An arginine juts from a helix of the target, a Clp ATPase C-terminal domain-containing protein from Chlamydiia, at the edge of a largely hydrophobic surface. The binder modelled against this surface is a nanobody.

Target sequence: MFSQDGVKLDFTEDALKAVAKKAIDAGTGARALRMILENSLSDLMFDIPSDETVKEVLIEKETIADGKDPVVKRDDTKKIA

Starting nanobody: QVQLQESGGGLVQAGGSLRLSCAASGRTDNLFSMGWFRQAPGTEREFVAAIFVKGSVPYYADSVKGRFTISIDKAKNTVYLQMNSLKPEDTAVYYCAALELDYYFRLTDYWGQGTQVTVSS

Predicted complex (target, then binder):
Amino acid sequence: MFSQDGVKLDFTEDALKAVAKKAIDAGTGARALRMILENSLSDLMFDIPSDETVKEVLIEKETIADGKDPVVKRDDTKKIA
Amino acid sequence: QVQLQESGGGLVQAGGSLRLSCAASGRTDNLFSMGWFRQAPGTEREFVAAIFVKGSVPYYADSVKGRFTISIDKAKNTVYLQMNSLKPEDTAVYYCAALELDYYFRLTDYWGQGTQVTVSS
């Protein structure tokens, strides 16, 4: 699959703090961080590999805390037939 | 692909200090976080402290906040846990852990072999 090379994934500092808070509050030990990220990013982990126009994805505090969609920057000129 | 090597464990009197180190080697470019967990006999492994590699943002369990400090040397891919005001209940095997988030958004855990910390009263 061509389209996923070069996709920039970034988290704001507030998003990282929200991830850490959820992991600590869950109290489930070593697996908490992984589970929090998997749950919060599940749609991205499914959709992004198949969408070759995506260039950048920014995860914000509200993405983690409230389920807000991440900010997605696209480059439709890179769609190649 | 990532190997973690802990050091710095040992025996210390209550109220004392120890500094743990964890060096990451191999393909470390996609490390999202590194940190420490601990396990005492008869208990489950519990979170102690970790740091998000980007931005060097630390986070701590409530039980160690104010006493432990985590830091990272990105050039050496090494995290440190400074443990001050140690208590007998801090006695455990301390494990370094790393979480990789790759460009396919896959999450992979890596664990060290552990280093014993014993705090005597």

Every structure and every effect on binding here is computed, not measured. Residues are numbered sequentially along each chain, without an antibody numbering scheme. Each trial makes one mutation in the parent, the best design so far.

## Trial 1: D109P

Binder Asp109, in CDR3, forms a salt bridge with that arginine, target Arg34. What does D109P do?

Prediction: Affinity falls, and the model cannot place the nanobody reliably. Proline removes the negative charge and constrains the backbone, and either change could be responsible.

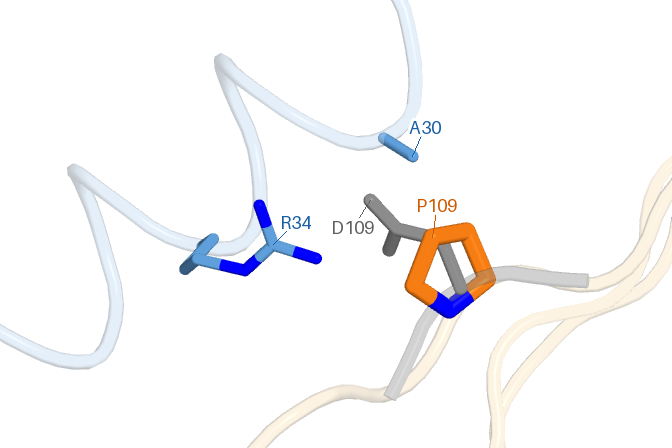
D109P beside target Ala30 and Arg34, with the old side chain in gray, the new one in orange and target residues in blue. Each close-up shows one of several predicted models, with close polar atoms joined by dashes; the text goes by what most predictions agree on, which may be fewer bonds.

## Trial 2: D109G

How does D109G, with no side chain at all, compare with the aspartate that pairs with target Arg34?

Prediction: This is also a loss, with no dependable binding geometry. Rigid proline and flexible glycine both lack the carboxylate, so the missing salt bridge is the likeliest shared cause.

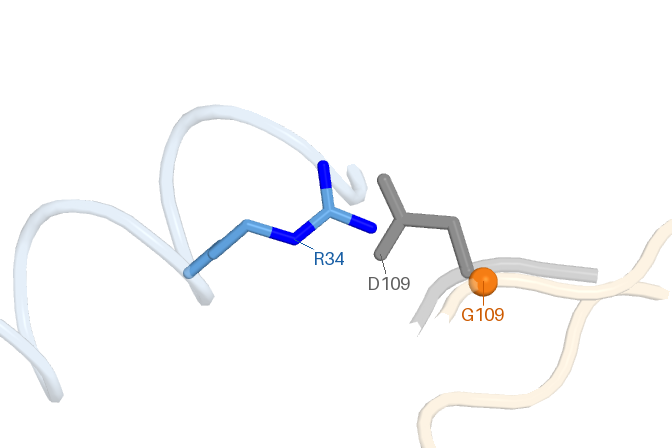
D109G with target Arg34.

## Trial 3: L99T

Binder Leu99, at the start of CDR3, rests against target Leu33. What follows from L99T, which makes it smaller and more polar?

Prediction: Affinity holds about level, and the parent stays. Threonine still meets Leu33. Binder Phe52 and Tyr59 gain contacts with target Leu33 and Ile24 respectively, while binder Phe47 leaves Ile24 and Trp111 leaves target Ala30. These shifts may cancel out.

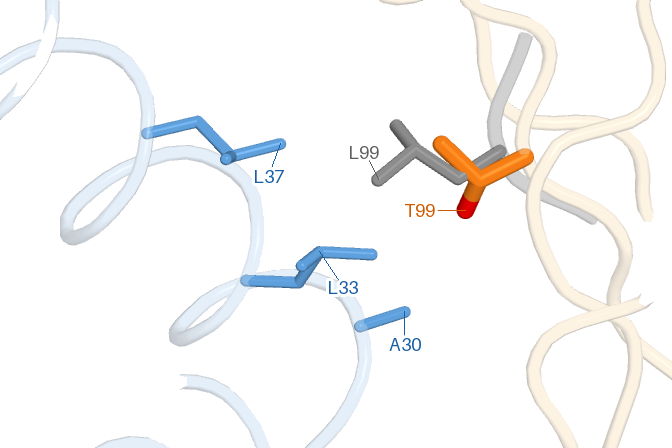
L99T among target Ala30, Leu33 and Leu37.

## Trial 4: F52A

In CDR2, binder Phe52 lies across Leu16, Val19 and Ala20 of a target helix. What happens when F52A trims it to a methyl group?

Prediction: The result is a loss, and the nanobody's position becomes uncertain. Alanine is probably too short to cover the nonpolar patch beneath the ring.

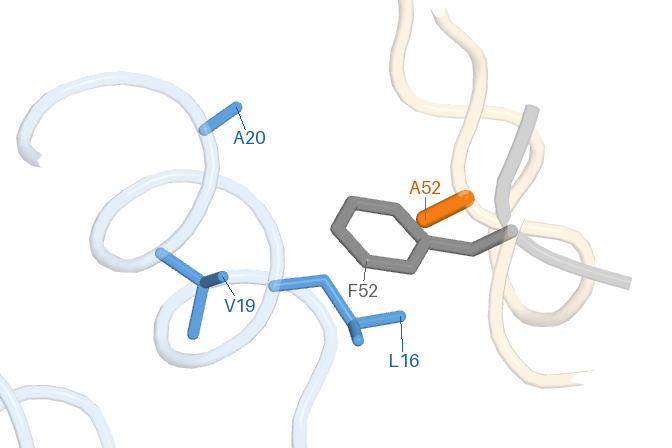
F52A facing target Leu16, Val19 and Ala20.

## Trial 5: L101I

Binder Leu101, in CDR3, touches Phe11 on a target strand. Does it matter that L101I moves the branch in its side chain?

Prediction: Affinity is essentially unchanged. Isoleucine contacts target Leu9 instead of Phe11, and binder Phe37 picks up target Gly29. Trading one hydrophobic neighbour for another seems to be an even exchange.

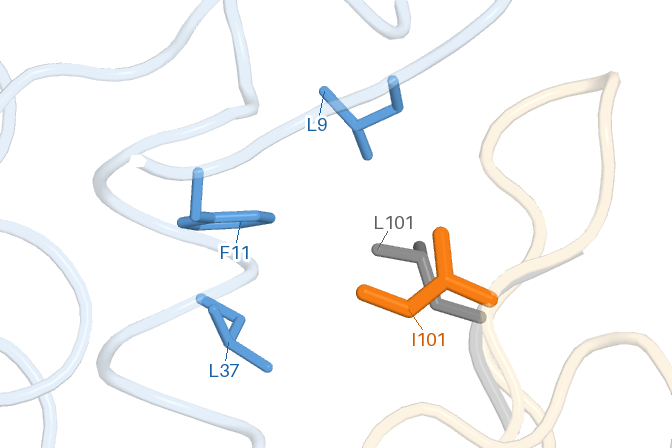
L101I near target Leu9, Phe11 and Leu37.

## Trial 6: L101F

What if L101F puts an aromatic ring in place of the leucine that touches target Phe11?

Prediction: Again there is no clear change, so Leu101 remains. The ring meets target Leu9 and Leu41 rather than Phe11. This spot apparently accepts several hydrophobic shapes.

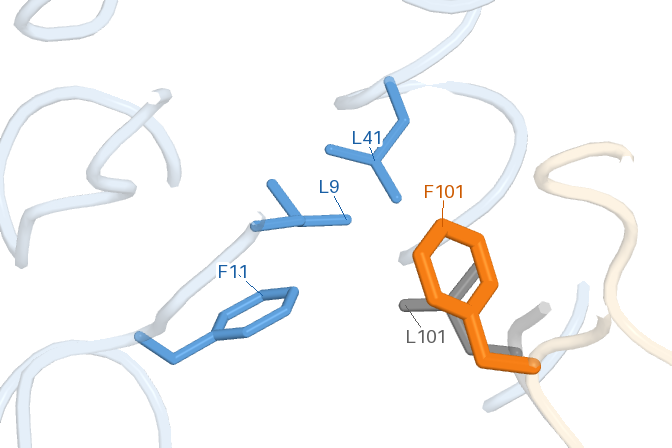
L101F with target Leu9, Phe11 and Leu41.

## Trial 7: V57I

Binder Val57, in CDR2, sits against target Glu13. What is the effect of V57I, which adds one carbon?

Prediction: Affinity rises, and this design becomes the parent. Isoleucine keeps Glu13 and reaches target Leu16 and Lys17. Binder Phe37 also gains target Gly29, and binder Tyr59 gains target Ile24. The longer side chain probably covers more of the helix, whose charged residues offer nonpolar stems.

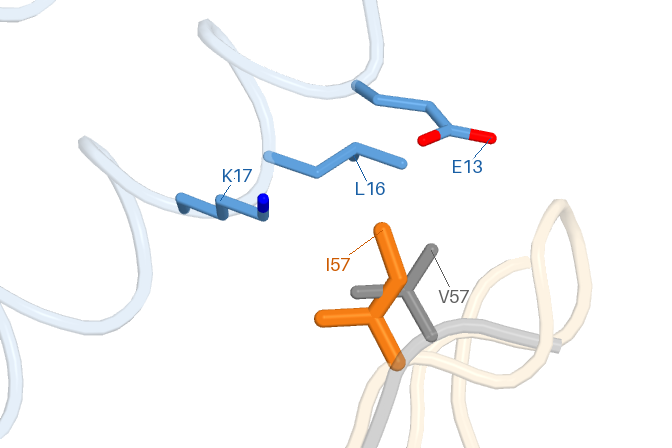
V57I alongside target Glu13, Leu16 and Lys17.

## Trial 8: Y59D

Binder Tyr59, in CDR2, now covers target Ala20 and Ile24. How does the design respond to Y59D?

Prediction: Affinity falls sharply, and no trustworthy complex emerges. Aspartate removes the ring and brings a charge to a nonpolar patch, where it would probably shed water without finding a partner.

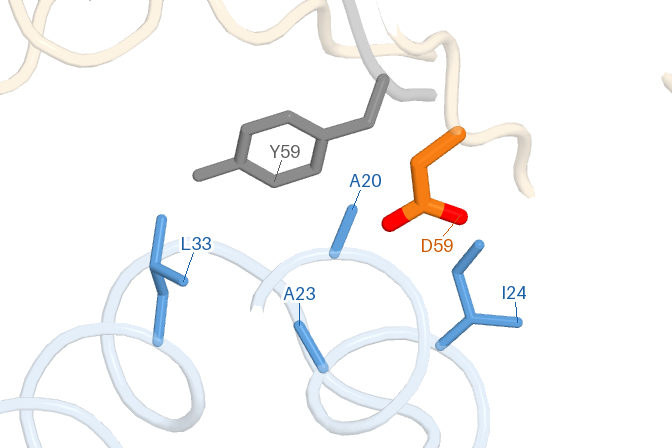
Y59D near target Ala20, Ala23, Ile24 and Leu33.

## Trial 9: L107R

Binder Leu107, in CDR3, nestles against target Arg34, Leu37 and Glu38, and its backbone hydrogen-bonds to Arg34. What does the long, positive side chain of L107R do here?

Prediction: The loss is large, and the model finds no convincing placement. Although Glu38 offers an opposite charge, arginine may crowd the site, repel Arg34 and make a poor partner for Leu37.

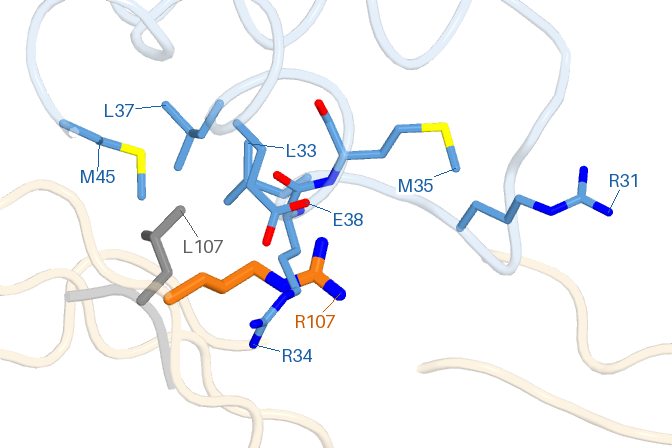
L107R, superposed on the parent's pose, with target residues including Arg34, Leu37 and Glu38.

## Trial 10: T108S

Binder Thr108, in CDR3, only grazes target Arg34. What comes of removing its methyl group with T108S?

Prediction: Affinity stays much the same, and threonine is kept. Serine brushes Arg34 just as lightly, suggesting that the methyl contributes little.

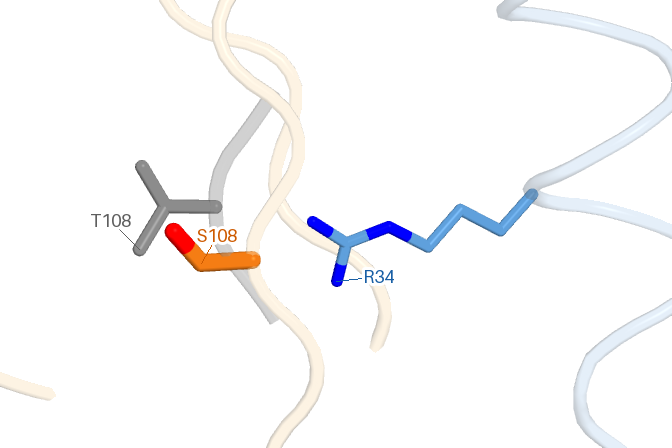
T108S next to target Arg34.

## Trial 11: F52P

Binder Phe52 spans target Leu16, Val19 and Ala20. How does the compact ring of F52P fare in its place?

Prediction: A large loss follows, with the docking left unresolved. Like alanine, proline lacks the reach of phenylalanine, and it may also distort the CDR2 backbone.

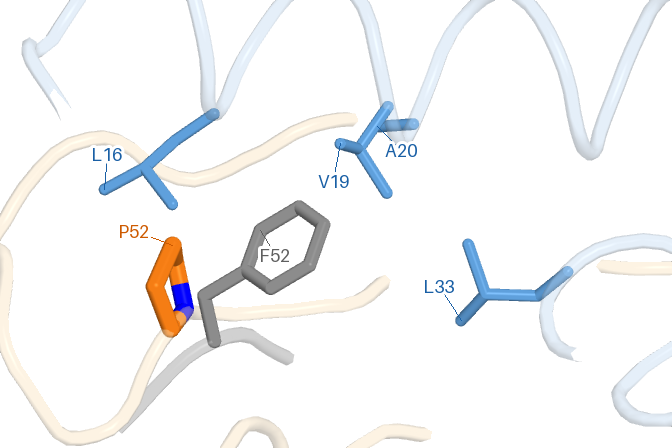
F52P opposite target Leu16, Val19, Ala20 and Leu33.

## Trial 12: Y103N

Binder Tyr103, in CDR3, makes only glancing contact with Gly6 and Val7 in a target loop. What changes with the smaller, polar side chain of Y103N?

Prediction: This is a gain, and the mutation joins V57I in the parent. Asn103 settles against Gly6, and its backbone hydrogen-bonds to the backbone of Val7. Removing the bulky ring plausibly lets the two main chains approach.

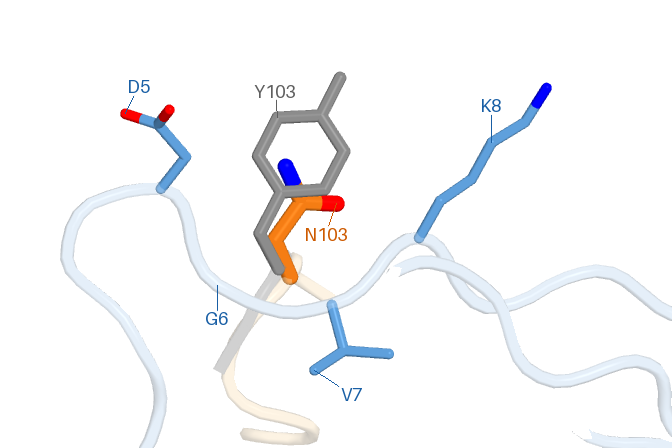
Y103N by target Asp5, Gly6, Val7 and Lys8.

## Trial 13: F52V

F52V offers a branched hydrophobic side chain where binder Phe52 contacts target Leu16, Val19 and Ala20. How does it compare?

Prediction: Affinity falls. Valine retains only Leu16. Binder Phe32 picks up target Val19 and Leu33, and binder Phe47 meets target Gly29, but binder Ile57 and Trp111 lose target Glu13 and Ala30 respectively. The rearrangement apparently cannot make up for the missing ring.

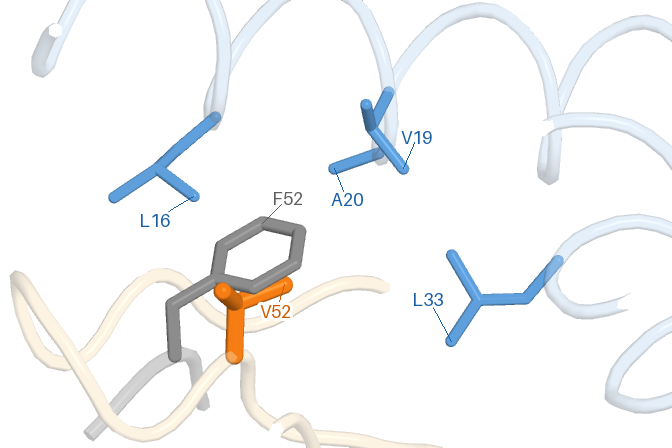
F52V with target Leu16, Val19, Ala20 and Leu33.

## Trial 14: F52Y

F52Y adds a hydroxyl to the binder ring that lies on target Leu16, Val19 and Ala20. What difference does it make?

Prediction: Affinity drops steeply, and the model no longer settles on a binding mode. The hydroxyl may lack room or a hydrogen-bond partner. Together with alanine, proline and valine, this suggests a snug, nonpolar site matched to phenylalanine.

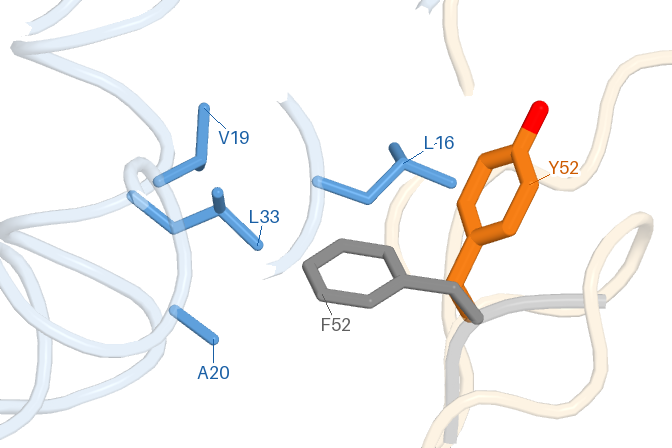
F52Y against target Leu16, Val19, Ala20 and Leu33.

## Trial 15: F105I

In the current parent, Phe105 of CDR3 contacts target Phe2, Val7, Leu9, Leu44 and Met45. What happens when F105I swaps its ring for a branched chain?

Prediction: Affinity rises, and the mutation is carried forward. Isoleucine gives up Val7, reaches target Leu41 and keeps the other contacts. Its shape may suit this hydrophobic cluster better than a flat ring does.

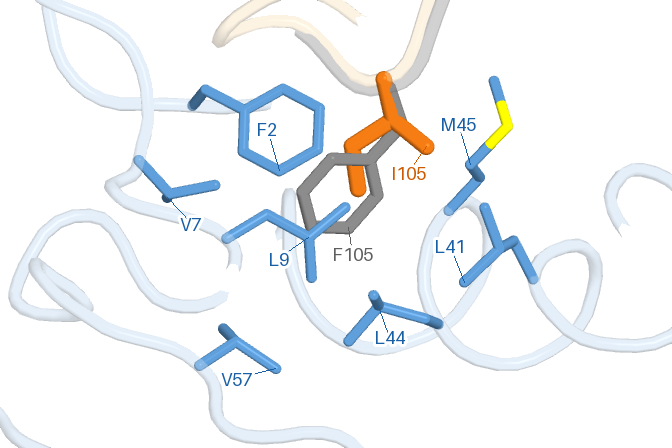
F105I amid target residues including Phe2, Val7, Leu9, Leu41, Leu44 and Met45.

## Trial 16: Y59L

Binder Tyr59 lies over target Ala20 and Ile24. What results from Y59L, which is hydrophobic but not aromatic?

Prediction: It brings a loss, and the parent stands. Leucine only skims both residues. Binder Phe47 loses target Ile24 and Thr28, including a backbone hydrogen bond to Thr28, though it gains target Gly29 and binder Ile57 touches target Lys17. Since aspartate also fared poorly, the ring's breadth probably matters, and it may help seat Phe47.

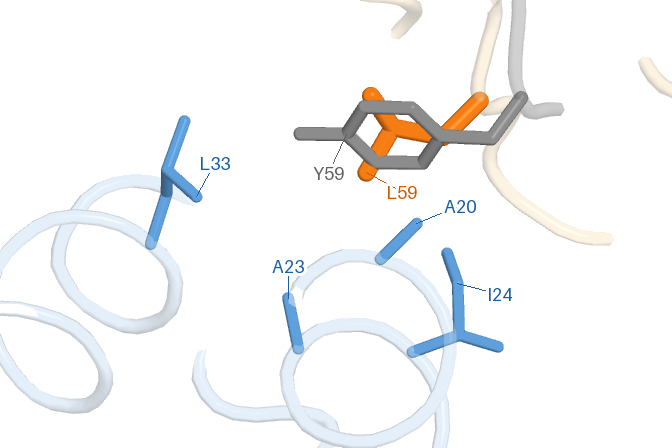
Y59L beside target Ala20, Ala23, Ile24 and Leu33.

## The resulting design

The best design carries V57I, Y103N and F105I. Together they give a large predicted gain over the start, although the modelled interface is only moderately confident.

Final nanobody: QVQLQESGGGLVQAGGSLRLSCAASGRTDNLFSMGWFRQAPGTEREFVAAIFVKGSIPYYADSVKGRFTISIDKAKNTVYLQMNSLKPEDTAVYYCAALELDNYIRLTDYWGQGTQVTVSS

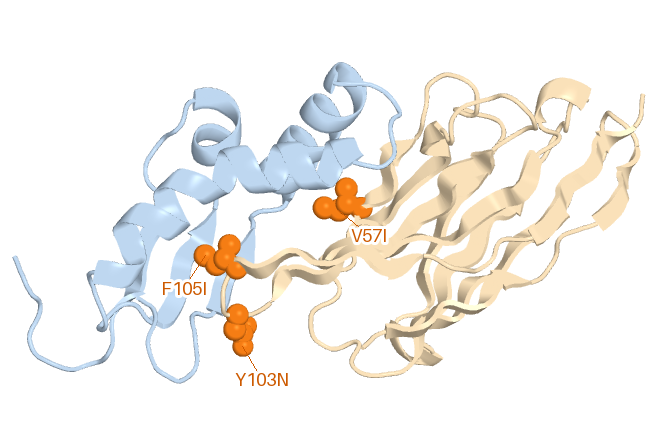
The final complex, with the target in pale blue, the binder in pale orange and the side chains that differ from the start as orange spheres.

## What this target wants

The predictions favor broad hydrophobic coverage with polar anchors at its edges. Along the target helix from Glu13 to Ile24, they prefer phenylalanine at binder position 52, isoleucine at 57 and tyrosine at 59. Around target Arg34, they favor leucine at binder 107 and the negative charge of binder Asp109. Near the target's N-terminus, they favor a compact asparagine at binder 103, whose backbone pairs with target Val7, and isoleucine at 105 for the cluster around target Leu9 and Met45.

Binder positions 99, 101 and 108 tolerate the mutations tried. Other modelled contacts go untested, including binder Phe32 against target Phe11, Leu16 and Leu37, binder Tyr104 against the N-terminal loop, and the salt bridge from binder Lys54 to target Asp10.

The changes to avoid, by these predictions, are shrinking the rings at binder 52 or 59, adding a hydroxyl at 52, placing aspartate at 59 or arginine at 107, and removing the carboxylate that faces target Arg34.